Nanobody design against a Pseudomonas DNA-binding protein with an HTH domain

The target was a Pseudomonas DNA-binding protein with a helix-turn-helix (HTH) domain: MRALQPKPTPSLPPVVQPSGDGAPHIRLTRKELEVMRWAMLGKSSWEIARILDCTESAVNYHFANIRVKFNVSSRWVALRQAAQMGLVKP

The starting nanobody, numbered sequentially like the target, was: DVQLVESGGGLVQAGGSLRVSCAASGRTLDVYRVGWFRQAPGKEREFVAAIIWSTGGTYYADSVKGRFTISRDSAKNTVYLQMNSLKPEDTAVYYCAAYRFIDDPETDEIIIKSYWGQGTQVTVSS

A model of the two together, with the target as the first chain:
């Protein structure tokens, strides 16, 4: 069951679209919001890890989730869209 | 639920103008931001403009500032995007979106609740 397919095909609609079962929402965890806010202030994953007292790997994991939730190719696109939408302040 | 229907797309020459409309129904928009995103073939969807329904505050992507104007008609529950000085790079499917941010006090999470139209094609020829 696990690792049955190492990479699903991304056929999801563009960012902030409903994810499927009729519930049109994206849910962002507190940690995902924290790493986004520090990144908007120009902090690297290393710096964010030290600020949040966690590993750099954990920070990168949160950005990977954010990228998937926003359905974008990079964290920088996700950050720009979040700022333009008013979710985070620059 | 909010239903959004875009209209007004079409073919226009570079330098021309076009107005697209987004009619909303289903519920009031007073807690929503309503805006436009666009997606060109082979590119990721990008923000264009949004209006905060309650205040009328407007926001624009840098690429469209001075050329595009977003507005609303509260009586008709409709948002307009007036696009002037159009360029071939403005060619895209334009999507209307109504979205809001909800704080979940139990989990300290934020939910982005959004509704999307099906899009309207804008094509700018040289």
């Amino acid at each position: 069951m696990r690792a049955l397919q190492p990479k699903p095909t991304p056929s999801l609609p563009p960012v902030v679209q409903p994810s499927g079962d009729g519930a049109p929402h994206i849910r962002l965890t507190r940690k995902e919001l924290e790493v986004m806010r520090w990144a908007m202030l120009g902090k690297s994953s290393w710096e964010i890890a030290r600020i949040l007292d966690c590993t750099e790997s954990a920070v990168n994991y949160h950005f990977a989730n954010i990228r998937v939730k926003f359905n974008v190719s990079s964290r920088w696109v996700a950050l720009r869209q979040a700022a333009q939408m008013g979710l985070v302040k620059p | 639920d909010v239903q959004l229907v875009e209209s007004g797309g079409g073919l226009v020459q570079a330098g021309g103008s076009l107005r697209v409309s987004c009619a909303a129904s289903g519920r009031t928009l007073d807690v929503y931001r309503v805006g436009w995103f666009r997606q060109a073939p082979g590119k990721e969807r990008e923000f264009v403009a949004a209006i905060i329904w309650s205040t009328g505050g407007t926001y624009y992507a840098d690429s469209v500032k001075g050329r595009f104007t977003i507005s609303r008609d509260s009586a008709k529950n409709t948002v307009y995007l007036q696009m002037n000085s159009l360029k071939p790079e403005d060619t895209a499917v334009y999507y209307c979106a109504a979205y809001r941010f909800i704080d979940d006090p139990e989990t300290d999470e934020i939910i982005i609740k959004s509704y999307w139209g099906q899009g309207t094609q804008v094509t700018v020829s040289s």

All structures and binding outcomes here came from a prediction model, and none was measured experimentally.

Round 1 changed binder arginine 33 to asparagine in CDR1, which was predicted to diminish binding sharply. Arg33 had hydrogen-bonded to the backbone of target Met85, whereas asparagine only grazed that residue and the pose shifted. The shorter side chain probably lacked the reach.

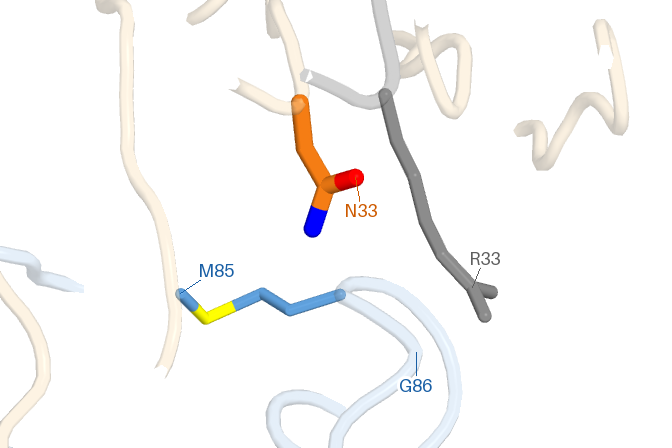
Arginine 33 to asparagine beside target Met85 and Gly86, with the old side chain gray, the new one orange and target residues blue. Each close-up shows one of several predicted models, with close polar atoms joined by dashes; the text follows the consensus of the predictions, so the two can differ.

In round 2, isoleucine 112 to tyrosine in CDR3 made the nanobody far less likely to bind, by the model. Ile112 had paired backbones with target Ile26 and rested against Ile26 and Leu28. No reliable pose emerged, suggesting that the ring fitted poorly beside this strand.

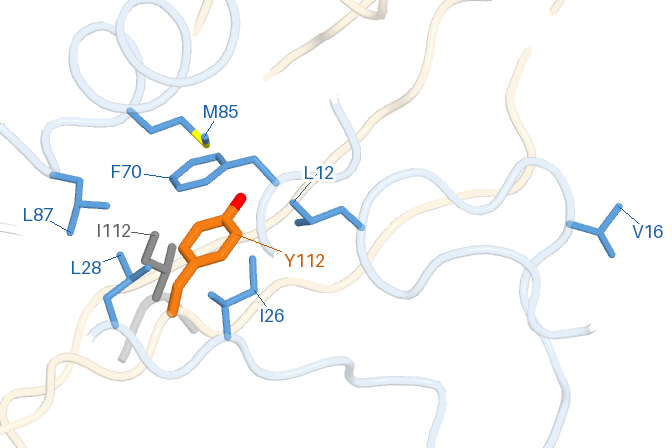
Isoleucine 112 to tyrosine near target Ile26, Leu28 and Phe70.

Round 3, tyrosine 59 to arginine in CDR2, was predicted to boost binding and was carried forward. Tyrosine had made no lasting contact, and arginine only brushed target Ala83 and Gln84. The benefit may have come from a shifted pose that brought binder Phe47 against target Met85.

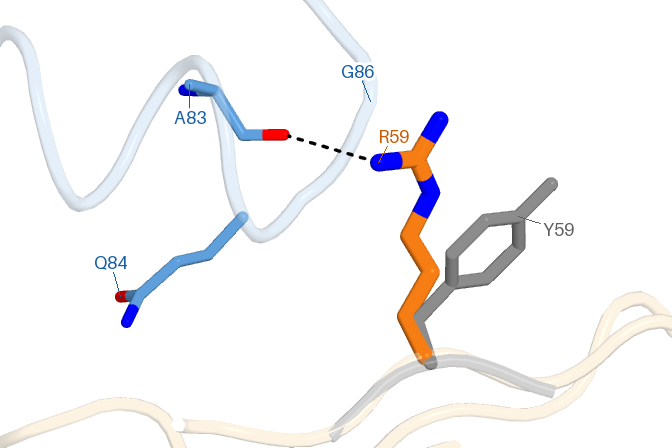
Tyrosine 59 to arginine near target Ala83 and Gln84, with the old binder overlaid on the new pose.

Round 4 combined binder arginine 27 to lysine, arginine 33 to glutamine, isoleucine 111 to threonine and isoleucine 112 to asparagine. Predicted binding diminished greatly, with no dependable pose. Position 27 had lacked steady contacts, so likelier causes were losing Arg33's hydrogen bond or the isoleucines' packing against target His25, Ile26, Arg27 and Phe70.

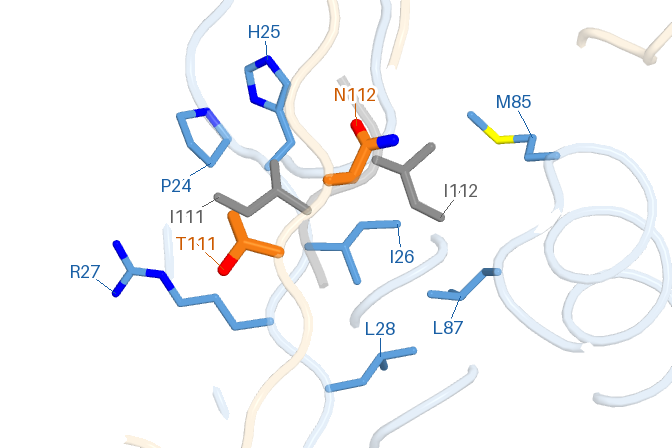
Isoleucine 112 to asparagine and isoleucine 111 to threonine along target His25, Ile26 and Arg27.

With arginine 33 to glutamine and phenylalanine 101 to valine, the round 5 design was much less likely to bind, by the model, and could not be placed confidently. Phe101 had covered target Met85, Gly86 and Leu87, where Arg33 also bonded. Shortening either side chain could have undermined that patch.

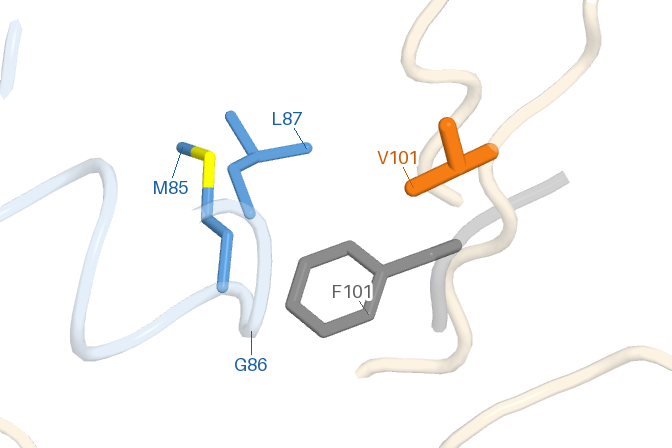
Phenylalanine 101 to valine beside target Met85, Gly86 and Leu87.

Round 6 paired arginine 33 to proline with glycine 57 to lysine and was predicted to diminish binding severely. Proline touched target Met85 but could not donate a hydrogen bond, while Lys57 found no steady partner. The binder shifted, and its Phe37 lost contact with target Gln81 and Met85.

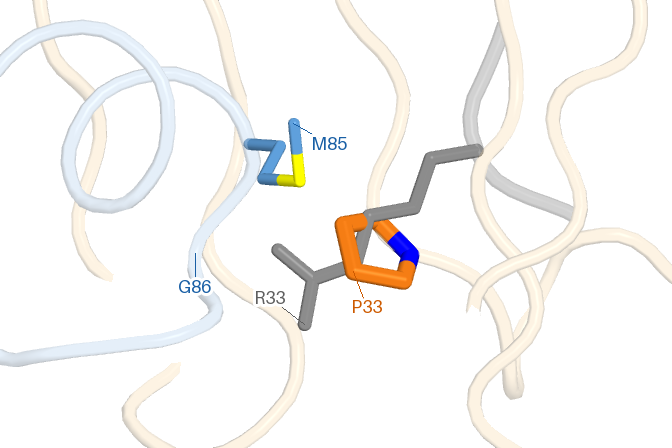
Arginine 33 to proline beside target Met85 and Gly86.

Round 7 changed arginine 59 to serine and lysine 113 to glutamate, making binding more likely by the model and giving the best design so far. Ser59 grazed target Gln84. Lys113 had formed a salt bridge with target Asp21, whereas Glu113 merely brushed target His25. These contacts did not explain the gain, though the new pose restored a hydrogen bond from the backbone of binder Arg45 to target Gln81.

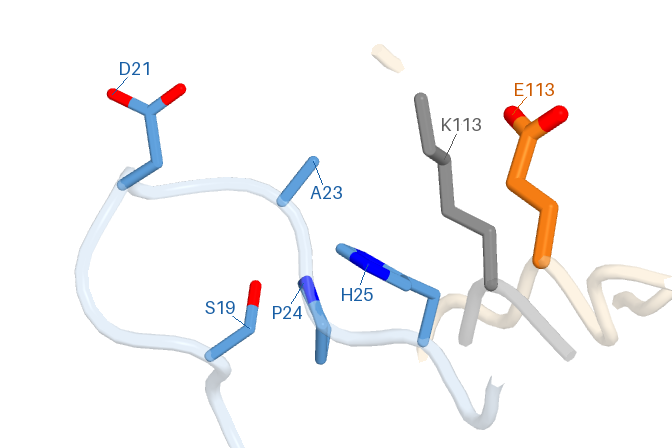
Lysine 113 to glutamate near target Asp21, Ala23 and His25.

Aspartate 108 to asparagine, in round 8, left predicted binding essentially unchanged and was not kept. The neutral amide gave up a salt bridge and most contact with target Arg30, suggesting that this charge pair contributed little.

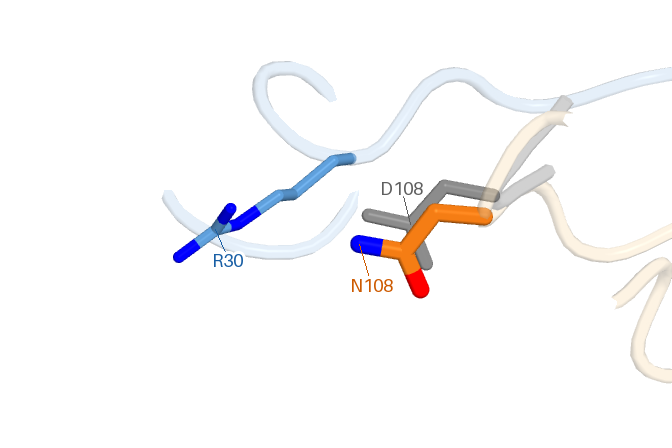
Aspartate 108 to asparagine beside target Arg30.

In round 9, tyrosine 99 to alanine and aspartate 108 to alanine were predicted to diminish binding greatly. No trustworthy pose remained. Tyr99 had both leaned on target Met85 and hydrogen-bonded to its backbone. Since Asp108's charge had seemed dispensable, losing the ring was the likelier cause, although it was not tested alone.

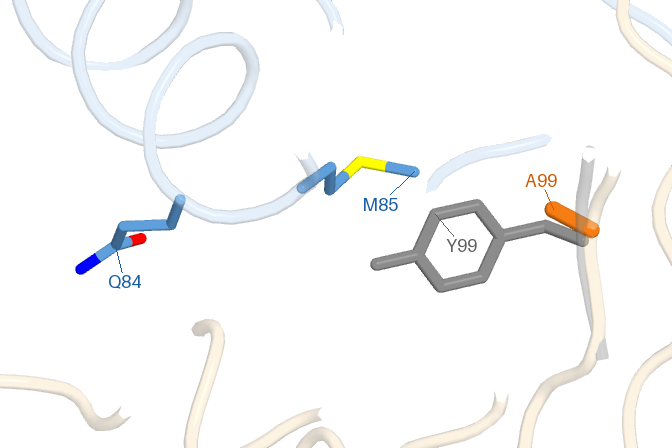
Tyrosine 99 to alanine near target Gln84 and Met85, with the variant overlaid on the earlier pose.

Round 10 changed isoleucine 112 to lysine, and the model rated binding far less likely. Isoleucine had nestled against target Ile26, while the lysine variant had no convincing placement. Burying a charge in these nonpolar surroundings was probably costly.

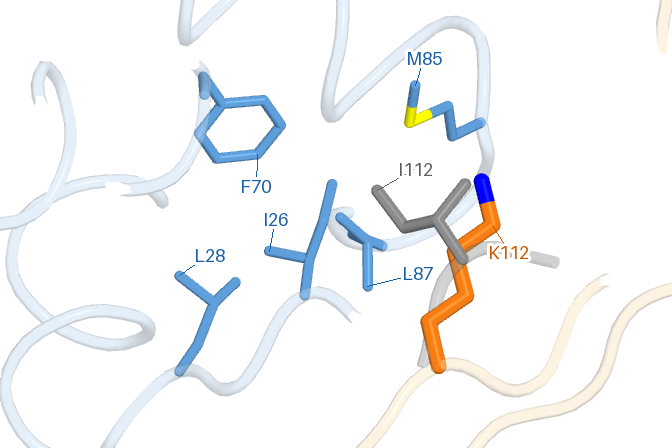
Isoleucine 112 to lysine near target Ile26, Leu28 and Phe70.

Round 11 tried isoleucine 112 to tyrosine on the round 7 design, and predicted binding diminished steeply. This time tyrosine kept the contacts with target Ile26 and reached Met85, but the pose moved and binder Arg45 lost its bond to target Gln81. The ring seemingly fitted only by displacing the binder.

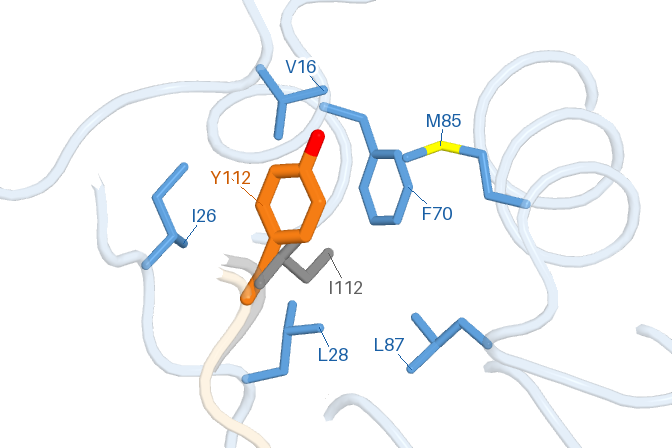
Isoleucine 112 to tyrosine near target Ile26, Phe70 and Met85.

Round 12 brought together phenylalanine 101 to serine, threonine 107 to methionine, isoleucine 110 to tryptophan and isoleucine 112 to tyrosine. By the model, binding was far less likely, and the pose was uncertain. Tyr112 alone might have accounted for this. Removing Phe101's ring from target Met85 and crowding target Leu33 with tryptophan could have added to it.

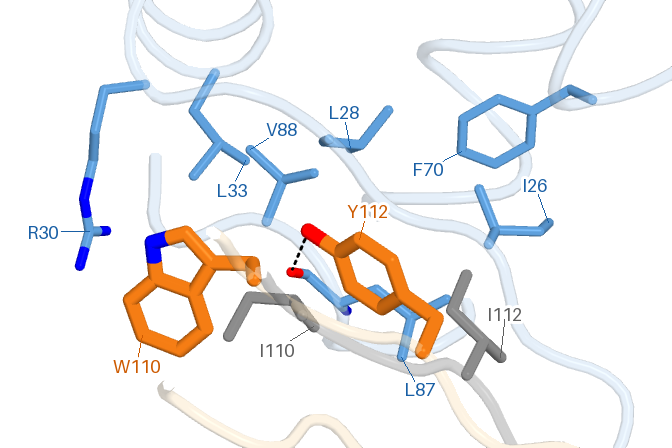
Isoleucine 112 to tyrosine and isoleucine 110 to tryptophan near target Ile26, Leu28 and Leu33.

Glutamate 109 to lysine made little difference to predicted binding in round 13 and was not adopted. The salt bridge to target Arg27 disappeared, but lysine lay along target Leu28 and Thr29. Either that packing compensated or the bridge mattered little.

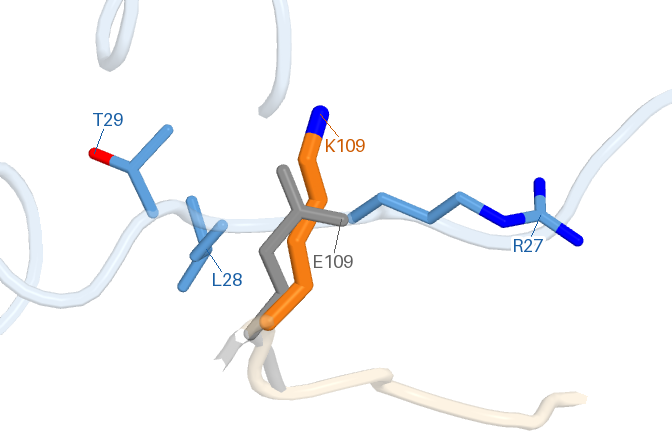
Glutamate 109 to lysine beside target Arg27, Leu28 and Thr29.

Round 14 combined arginine 33 to lysine, phenylalanine 101 to isoleucine, glutamate 109 to methionine and isoleucine 110 to valine, and was predicted to diminish binding heavily. Met109 and Val110 stayed on the target strand. However, Lys33 lost the bond to target Met85, Ile101 retained only target Leu87, and binder Glu44 left target Ser73. This pointed toward positions 33 and 101 without isolating either.

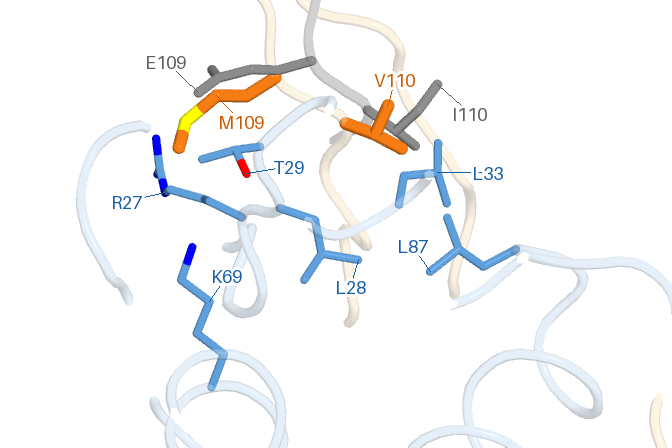
Isoleucine 110 to valine and glutamate 109 to methionine near target Arg27, Leu28 and Leu33.

The round 15 substitutions were arginine 33 to leucine, tyrosine 99 to phenylalanine, isoleucine 110 to tyrosine and serine 114 to tryptophan. The model found this design much less likely to bind and gave no reliable pose. Both side-chain donors to the backbone of target Met85 were gone, and the new rings at 110 and 114 may have crowded the target strand.

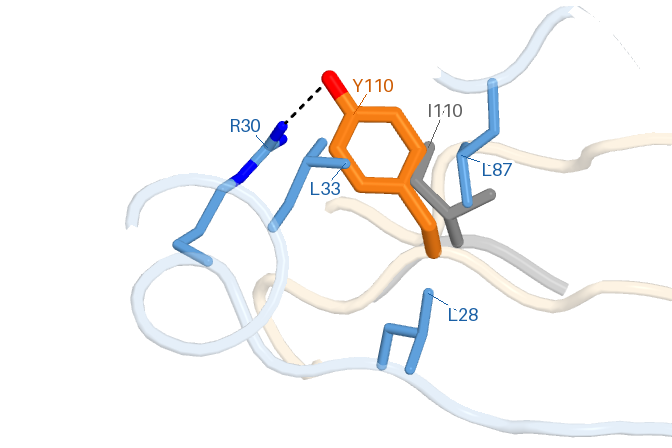
Isoleucine 110 to tyrosine near target Leu28, Arg30 and Leu33.

Round 16 introduced tyrosine 99 to tryptophan, aspartate 103 to tyrosine, proline 105 to glutamate and isoleucine 110 to threonine. Together they were predicted to boost binding, and all were kept. Tryptophan, also an aromatic hydrogen-bond donor, preserved both interactions with target Met85. Threonine, branched like isoleucine, kept the backbone pairing with target Leu28 and the packing against Leu33. Positions 103 and 105 made no steady contact before or after, so the contacts left the gain unexplained.

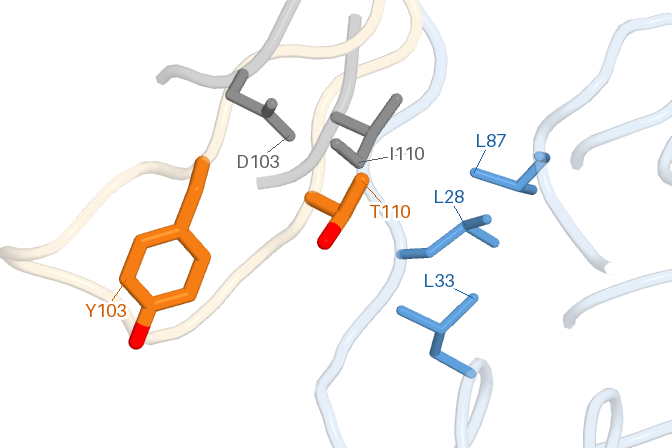
Isoleucine 110 to threonine and aspartate 103 to tyrosine, with target Leu28, Leu33 and Leu87.

In round 17, arginine 33 to leucine, isoleucine 111 to tyrosine, serine 114 to valine and tyrosine 115 to valine greatly diminished predicted binding. Arg33 had by now been touching the target only lightly. Tyr111 lost target His25, Val114 lost the backbone bond to target Pro24, and Val115 left target Gly22 and Ala23. This end of CDR3 probably loosened, and binder Glu44 also lost its bonds to target Ser73.

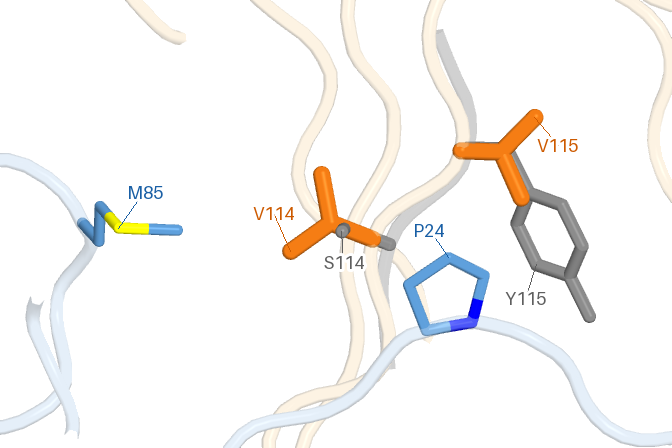
Serine 114 to valine and tyrosine 115 to valine near target Pro24 and Met85, with the old binder overlaid on the new pose.

Round 18 changed phenylalanine 101 to histidine, isoleucine 111 to threonine, isoleucine 112 to phenylalanine and serine 114 to arginine. Binding became far less likely, by the model. Phe112 reached target Met85 and Leu87, and Arg114 bonded to target Gln81. Yet His101 came off target Met85, Thr111 off target Arg27, and binder Glu44 lost its hold on target Val72 and Ser73. The added bulk may have forced a poorer pose despite the new contacts.

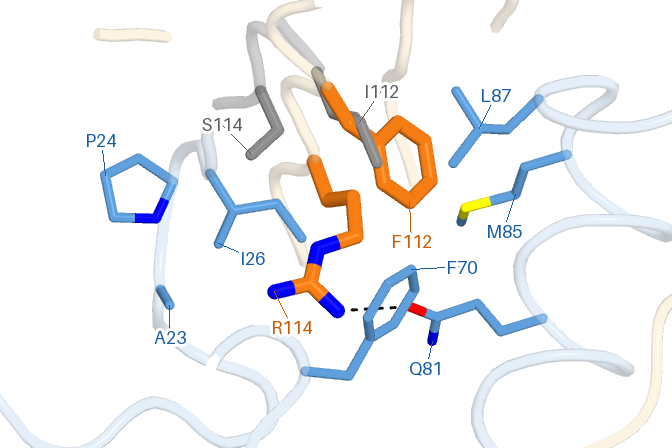
Isoleucine 112 to phenylalanine and serine 114 to arginine near target Pro24, Ile26, Gln81 and Met85.

The best design overall came from round 16 and was predicted to be far more likely to bind than the start. It carried the new residues Ser59, Trp99, Tyr103, Glu105, Thr110 and Glu113: DVQLVESGGGLVQAGGSLRVSCAASGRTLDVYRVGWFRQAPGKEREFVAAIIWSTGGTSYADSVKGRFTISRDSAKNTVYLQMNSLKPEDTAVYYCAAWRFIYDEETDETIIESYWGQGTQVTVSS

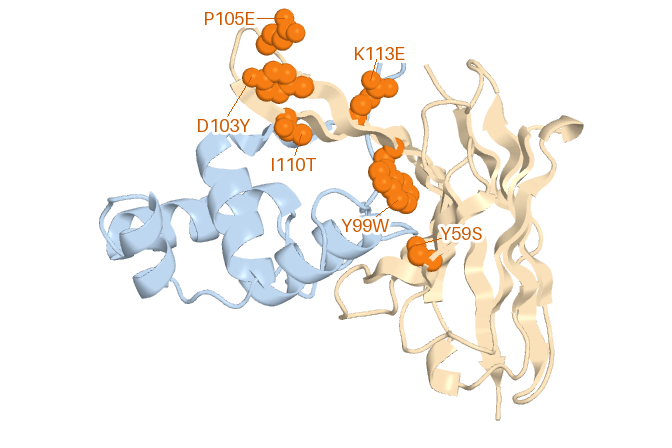
The final complex, with the target pale blue, the binder pale orange and side chains that differ from the start as orange spheres.

The predictions favored a CDR3 running along the target's strand, with the backbones of binder residues 110, 112 and 114 bonded to target Leu28, Ile26 and Pro24. Compact branched side chains suited this stretch: threonine or isoleucine at 110, and isoleucine at 111 and 112. Around target Met85, they favored an aromatic hydrogen-bond donor at binder position 99, phenylalanine at 101 and arginine at 33. The binder's framework added support, with Phe37, Arg45 and Phe47 against the target helix bearing Gln81, Gln84 and Met85, and Glu44 on target Val72 and Ser73. The negative charges at binder positions 108 and 109 each appeared dispensable.

The clearest things to avoid, by the model, were tyrosine or lysine at binder position 112 and asparagine at 33, each poor on its own. Every other replacement of Arg33 or Phe101, and large rings at 110 or 114, also fared badly, though these were tried only in combinations.